# Nanobody variants against an Algibacter DUF922 domain-containing protein

Target, the DUF922 domain-containing protein from Algibacter: MIKILAFLFCTISFQTGEAVISWEDGYKLSWSDFKGKPKQNSGAVAETASGISFGFSVKELNSNIVSYTTEVHAYFSVEKSWFHKDKASDYILEHEQLHFDITELFARKFRKEIAQQKVSNDIKAKLKVIYKKHVTDLGMMQKRYDAETDHSKKIDAQQRWQLFIKKELDKLSKFKLIE

Starting nanobody, numbered sequentially like the target: EVQLVESGGGVVQPGGSLRLSCAASGFTFRNYIMHWVRQAPGKGPEWVSSISQLGKVILYADSVKGRFTISRDNSKNTLYLQMNSLRPEDTALYYCARTNGPVIFDEDGREIIDYSSQGTLVTVSS

Predicted complex (target, then binder):
Amino acid sequence: MIKILAFLFCTISFQTGEAVISWEDGYKLSWSDFKGKPKQNSGAVAETASGISFGFSVKELNSNIVSYTTEVHAYFSVEKSWFHKDKASDYILEHEQLHFDITELFARKFRKEIAQQKVSNDIKAKLKVIYKKHVTDLGMMQKRYDAETDHSKKIDAQQRWQLFIKKELDKLSKFKLIE
Amino acid sequence: EVQLVESGGGVVQPGGSLRLSCAASGFTFRNYIMHWVRQAPGKGPEWVSSISQLGKVILYADSVKGRFTISRDNSKNTLYLQMNSLRPEDTALYYCARTNGPVIFDEDGREIIDYSSQGTLVTVSS
Repeated sequence: MIKILAFLFCTISFQTGEAVISWEDGYKLSWSDFKGKPKQNSGAVAETASGISFGFSVKELNSNIVSYTTEVHAYFSVEKSWFHKDKASDYILEHEQLHFDITELFARKFRKEIAQQKVSNDIKAKLKVIYKKHVTDLGMMQKRYDAETDHSKKIDAQQRWQLFIKKELDKLSKFKLIE
Repeated sequence: EVQLVESGGGVVQPGGSLRLSCAASGFTFRNYIMHWVRQAPGKGPEWVSSISQLGKVILYADSVKGRFTISRDNSKNTLYLQMNSLRPEDTALYYCARTNGPVIFDEDGREIIDYSSQGTLVTVSS
């Protein structure tokens, strides 16, 4: 019995969505990760585009949900994040890194609240409501961060925010993604 | 450049098994949700299965549940589809694909996936 596998093919590269980086302990952003087109005349030196990815599946038995699984990522959008090369610095990069760390904080808060839920036939709707709450609160904290630091210009506020976010992440260290 | 290379297709009898592989290069594989899509002759594309970045969330089309198993090995940048109990209606060109965005929960929320490869042909016939 001879099995003949003969698939030669020409690869064609298509981009099926934008490039992203998932938040990982031990990985720090570099300016090479910011590949978006800089905004002209905006006054900003850089912008971090980040968000929370939420995957969810259920197992049903006799039309009842009997279990579910989730996967939550804080992601950084390489193609929507940008900087002005002639104005960037290590200090400004630390400011942009904290935007991403705040997104991870809310990913951990979301994972914690998911872990408190119990299986029910309305679990899909419950998790969507919880997701929207964390995204809203993330947006509010991101705005507060930039407002209090004056977009990195207030060094003392920047340092206070860095310590605060580090402490909050450490409190939720057991809600890191496990590979 | 982004490349996805499928292999493992072939001709098999009804009830048989095949294992498809998709080798990825040119991107950080573990950051992407991966998918299998198939296209039968004269038909439009049909979503088959999806797997999250770390493999914790797995979704199947109703037509393949219980027969197909998606998996990934992030250390080898490879996606797999184990196909068991194959039927003539599984005959199709099979593609892998990636997406990077927020996963929409999938009762109704499959993304439109742009196909980036030639695929691997699976023929199920007696």

All structures and outcomes here are computed predictions, not measurements.

## 1. L54→N and V57→W

The predicted affinity of the L54→N, V57→W design comes out far behind the start. In the binder's CDR2 loop, L54 rests against target E71, H73, L177 and E179, and V57 against target strand residues G55, F56, T70 and E71. The variant cannot be placed reliably. Lost hydrophobic packing or crowding by tryptophan could be responsible, and the start remains the current lead.

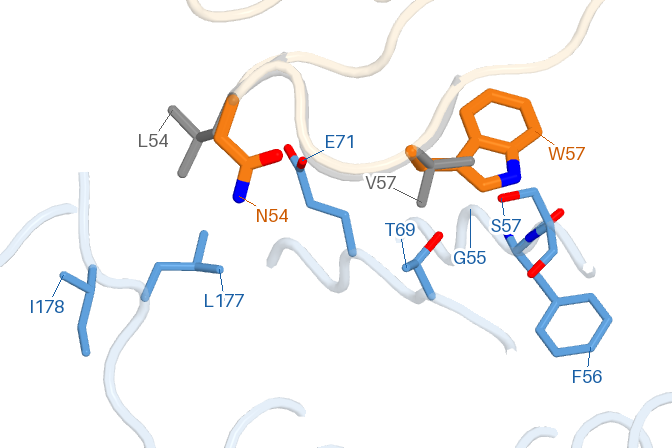
L54→N and V57→W laid onto the earlier pose near target G55, F56, E71 and L177, with old side chains gray, new ones orange and target residues blue. Throughout, dashed lines are the polar contacts of just the one model drawn; the text goes by what most predictions agree on, which may be fewer bonds.

## 2. Q53→E and F105→L

The computed effect of Q53→E with F105→L on binding is strongly unfavorable. In the current lead, Q53 lies against target H73 and hydrogen-bonds through its backbone to target E71, while F105 in CDR3 covers target G55. No dependable pose emerges. A new acid might repel E71, but neither swap is tested alone.

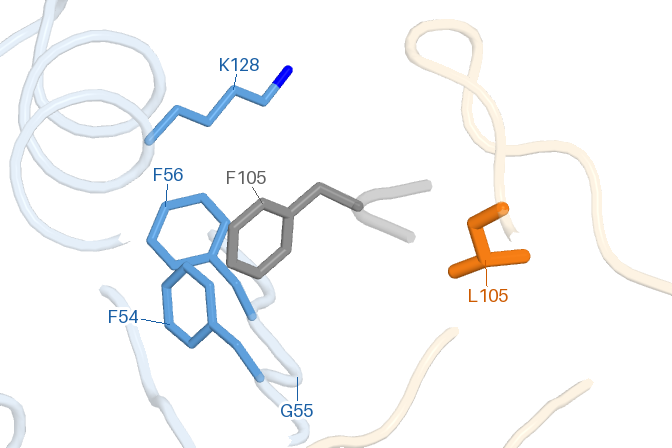
F105→L laid onto the earlier pose, beside target F54, G55, F56 and K128.

## 3. Y32→F and S52→L

For Y32→F with S52→L, the prediction is a large loss of affinity. Binder Y32, in CDR1, hydrogen-bonds to the backbone of target V20, and binder S52 to target E71. Both swaps remove a hydroxyl, plausibly breaking those bonds, though the new geometry is uncertain.

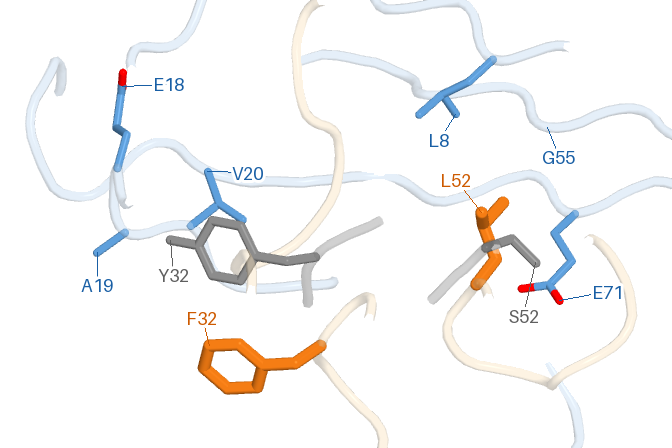
Y32→F and S52→L with target E18, A19, V20 and E71.

## 4. K56→I

After K56→I, the binder is expected to lose affinity relative to the current lead. Its K56 backbone bonds to target T69 and E71, and the residue also bonds to the backbone of target I178. The new pose is unresolved. Isoleucine has no side-chain donor, and its branching may disturb the loop.

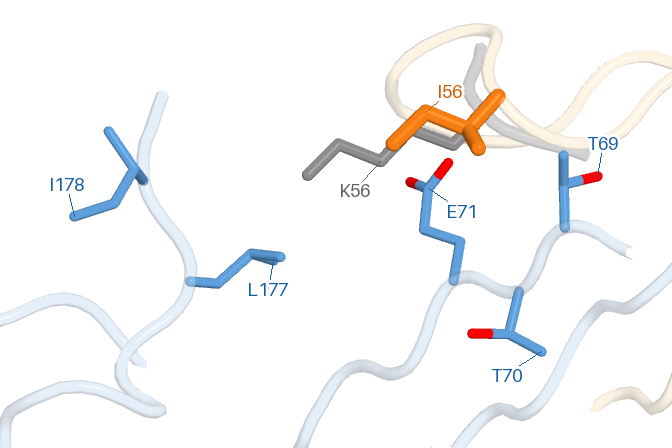
K56→I near target T69, E71 and I178.

## 5. R30→K and G55→S

With R30→K and G55→S in the binder, modelled affinity comes out about even. Lysine keeps arginine's salt bridge to target E24, and serine, like glycine, only grazes target E71. The binder shifts and its K56 loses the bond to target I178. Neither swap is kept.

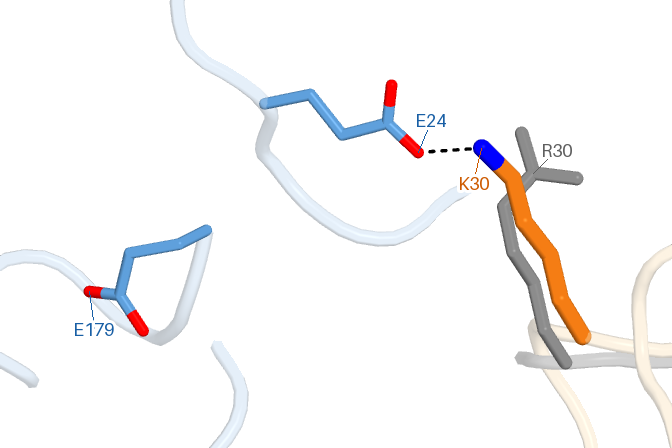
R30→K with target E24 and E179.

## 6. R98→Y and P102→S

The predicted effect of R98→Y with P102→S on binding is roughly null. At the base of CDR3, tyrosine settles against target G17, which arginine only brushes, while serine gives up most of proline's contact with target Y75. The pose moves, and binder N100 loses its bond to the target E18 backbone. Gains and losses may cancel, and the current lead stands.

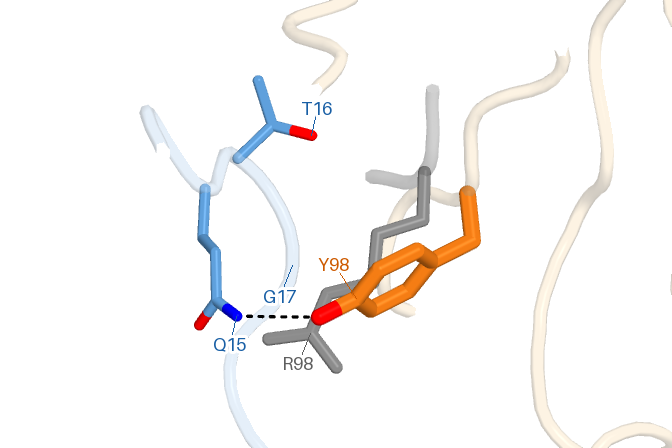
R98→Y beside target Q15, T16 and G17.

## 7. S52→N and E107→M

For S52→N with E107→M, the computed outcome is a steep drop in affinity. The swaps replace the binder's hydrogen-bond partner for target E71 and its CDR3 salt-bridge partner for target K124. Without a trustworthy pose, either could be the cause.

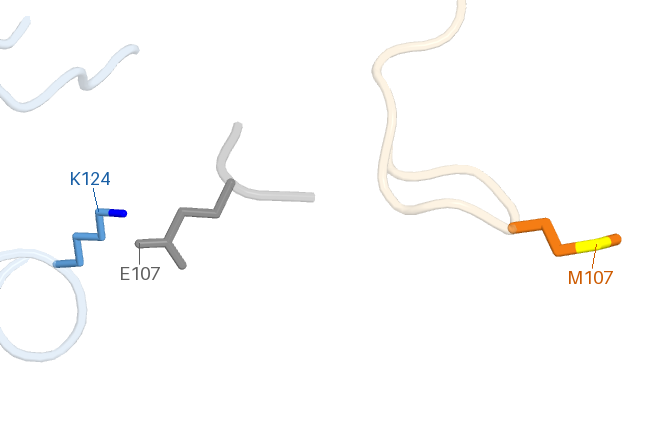
E107→M laid onto the earlier pose, near target K124.

## 8. E107→K

After E107→K, the binder is expected to roughly match the current lead in affinity. The bridge to K124, on a target helix, disappears, and lysine finds no lasting partner. Binder F105 also slips off target G55 as the pose adjusts. The bridge seems dispensable, which points to S52→N as the likelier problem in design 7. The swap is not kept.

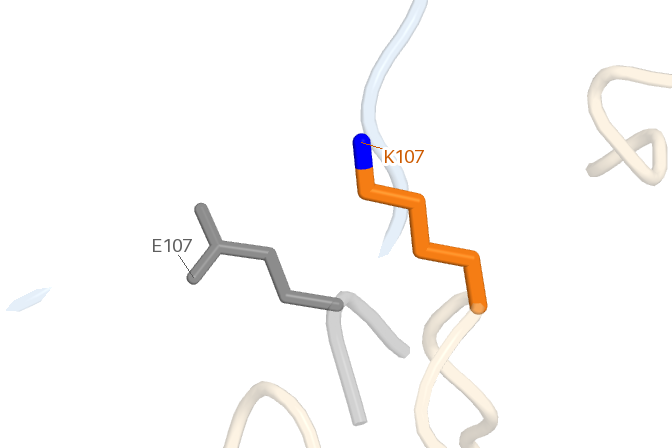
E107→K with the old binder laid onto the new pose and no target residue close enough to draw.

## 9. N31→G and N100→F

The predicted affinity of the N31→G, N100→F design comes out about level with the current lead. The asparagines' hydrogen bonds to the target backbone, at V20 and E18 respectively, are lost. Phenylalanine still lies against both residues, and a shift brings binder D114 and Y115 onto target Q15 and F14. New packing may offset the lost bonds. The lead is unchanged.

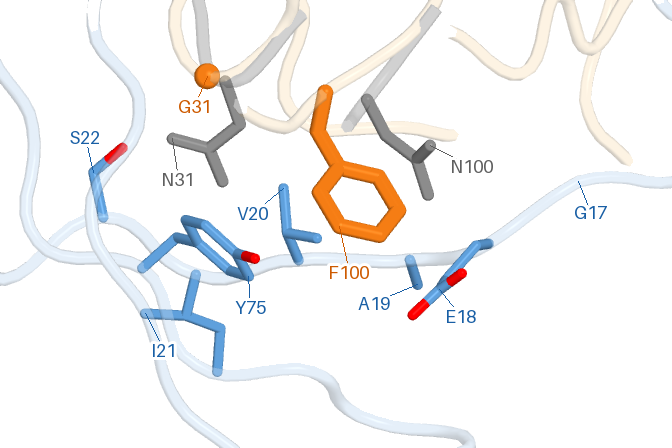
N31→G and N100→F near target E18, V20 and S22.

## 10. V57→I and V103→F

The modelled effect of V57→I with V103→F on binding is unfavorable. Binder V57 sits against the target's strands, whereas V103 in CDR3 only skims target S53, F54 and G55. Both swaps add bulk, and the variant's placement is too uncertain to show whether either causes crowding.

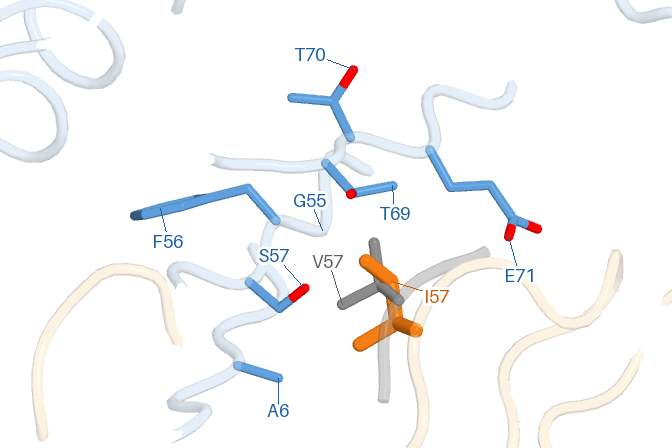
V57→I among target G55, F56, T70 and E71.

## 11. R30→N

For R30→N, the prediction is a large loss of affinity. Short, neutral asparagine cannot reproduce the salt bridge to target E24, and no clear pose forms. Since lysine is tolerated in design 5, this position appears to need a long, positive side chain.

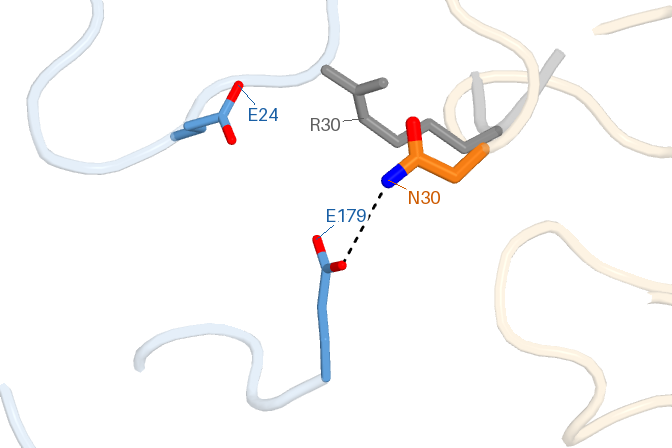
R30→N with target E24 and E179.

## 12. L59→P

After L59→P, the binder is expected to bind far more weakly than the current lead. Its L59, on the strand leaving CDR2, leans on target S57. Proline shrinks the side chain and removes a backbone NH, so it may distort that strand, although there is no reliable structure to check.

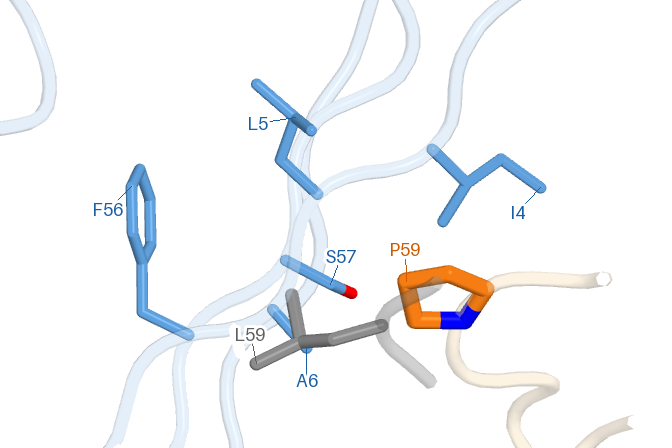
L59→P near target L5, F56 and S57.

## 13. L54→H and N100→Q

With L54→H and N100→Q, computed affinity falls far behind the current lead. Binder L54 nestles between a target strand and the target's C-terminus, and binder N100 contacts target G17, E18 and V20. The variant has no well-defined placement. Position 100 accepts a change in design 9, while both designs replacing L54 fare badly, so the leucine is the more probable cause.

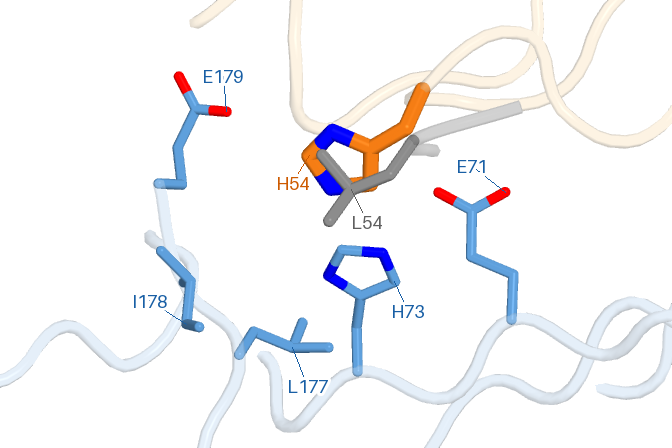
L54→H among target E71, H73, L177 and E179.

## 14. G109→T

The predicted effect of G109→T on binding is strongly favorable. Neither residue holds a contact with the target, so local interactions do not explain it. The pose shifts and binder V103 gains a main-chain hydrogen bond with the backbone of target F54, while binder S52 and P102 lose packing against target E71 and Y75. Replacing flexible glycine may bias CDR3 toward a shape that pairs with the target strand. This design becomes the current lead.

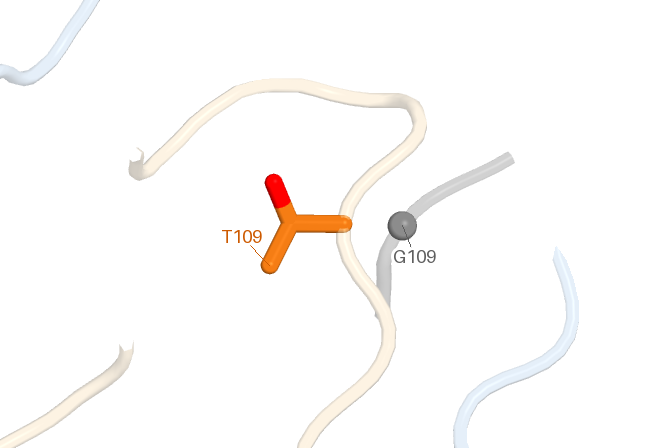
G109→T, with no target residue near enough to draw.

## 15. R30→K and F105→L

For R30→K with F105→L, added to G109→T, the predicted outcome is a gain of affinity. Binder K30 bridges to target E179 as well as E24. Binder L105 loses phenylalanine's contact with target G55 but keeps the lead's backbone pairing with target F54 and F56.

As the pose shifts, binder V2 meets target G17 and binder T28 bonds to target E18. Binder N100 releases E18, and binder D108 loses a bridge to target K124. Neither swap can be credited alone, though tolerance of leucine here casts suspicion on Q53→E in design 2. Both carry forward into the new lead.

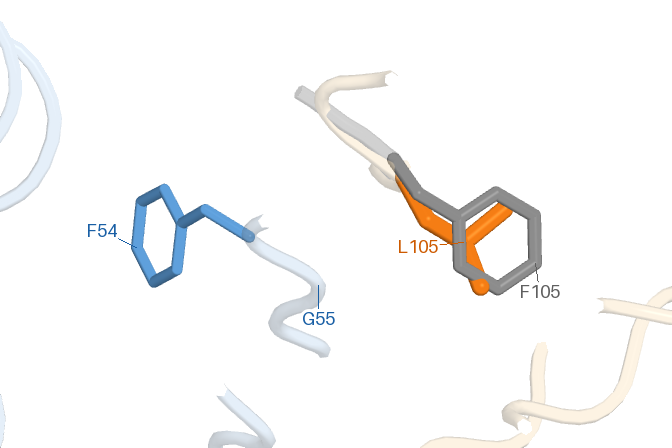
F105→L beside target F54 and G55.

## 16. S52→Y and V57→Y

After S52→Y and V57→Y, the binder is expected to lose much of the current lead's affinity. Both original residues are small and contact target E71, with V57 also against target G55, F56 and T70. No convincing pose is found, perhaps because this close-fitting patch lacks room for aromatic rings.

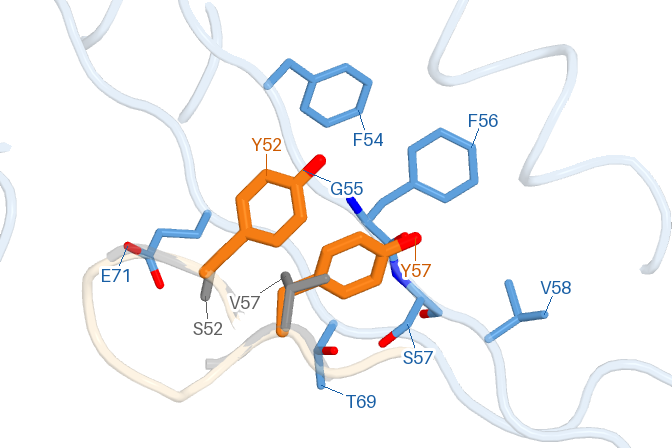
S52→Y and V57→Y laid onto the earlier pose, near target G55, F56 and E71.

## 17. V103→F and R110→P

The predicted affinity of the V103→F, R110→P design comes out far ahead of the current lead. Binder F103 retains the backbone pairing with target F54, adds a bond from its backbone to target S53, and fits against target V20, S53 and Y75. Binder P110 meets target I4, where arginine has no stable partner.

In the binder framework, H35 gains contact with target L5, and W47 with target M1 and K3, while binder D106 loses a bridge to target K128. Added hydrophobic burial and a stiffer loop may both contribute. V103→F also appears in design 10, so that loss may reflect V57→I or the different CDR3 background. Both swaps are kept.

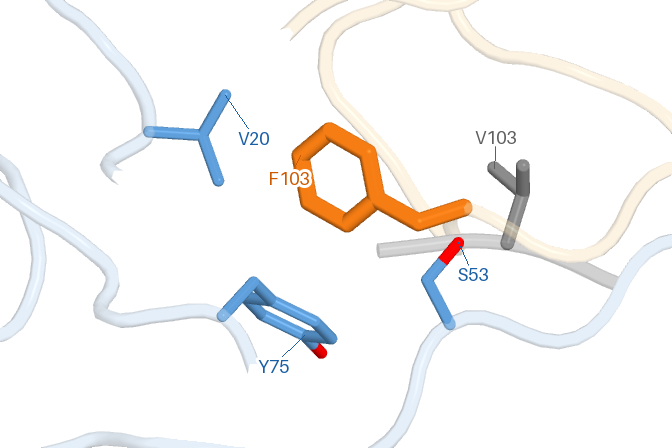
V103→F with target V20, S53 and Y75, the old binder laid onto the new pose.

## What this target wants from a binder

Design 17 ranks best, with predicted binding far better than the start. It carries R30→K, V103→F, F105→L, G109→T and R110→P.

Final sequence: EVQLVESGGGVVQPGGSLRLSCAASGFTFKNYIMHWVRQAPGKGPEWVSSISQLGKVILYADSVKGRFTISRDNSKNTLYLQMNSLRPEDTALYYCARTNGPFILDEDTPEIIDYSSQGTLVTVSS

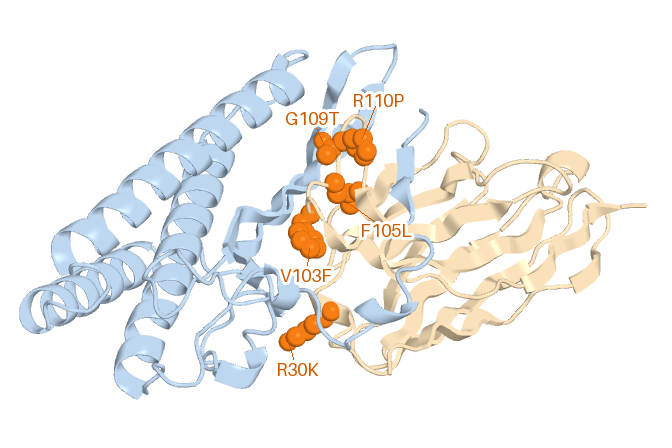
The final complex, with the target pale blue, the binder pale orange and side chains that differ from the start as orange spheres.

The predictions favor a CDR3 that pairs with the target's backbone. In the confidently modelled final complex, binder F103 and L105 pair with target F54 and F56, and binder E111 and I113 with target I4, A6 and L8. Threonine over glycine at binder position 109 is the only gain isolated to one swap. An aromatic ring at 103, leucine at 105 and proline at 110 are favored in the combinations tried.

In the other binder loops, the predictions favor a long, positive side chain at 30, facing target E24 and E179, and lysine over isoleucine at 56. Paired swaps suggest keeping the rest of the CDR2 patch around target E71: a small hydroxyl at 52, neutral glutamine at 53, hydrophobic leucine at 54 and compact valine at 57. Binder positions 31, 98, 100, 102 and 107 appear more forgiving, at least in the starting background.

The changes to avoid are loss of the positive charge at binder position 30, proline at 59 and, less certainly, added bulk at 52 or 57, an acid at 53 and polar replacements at 54.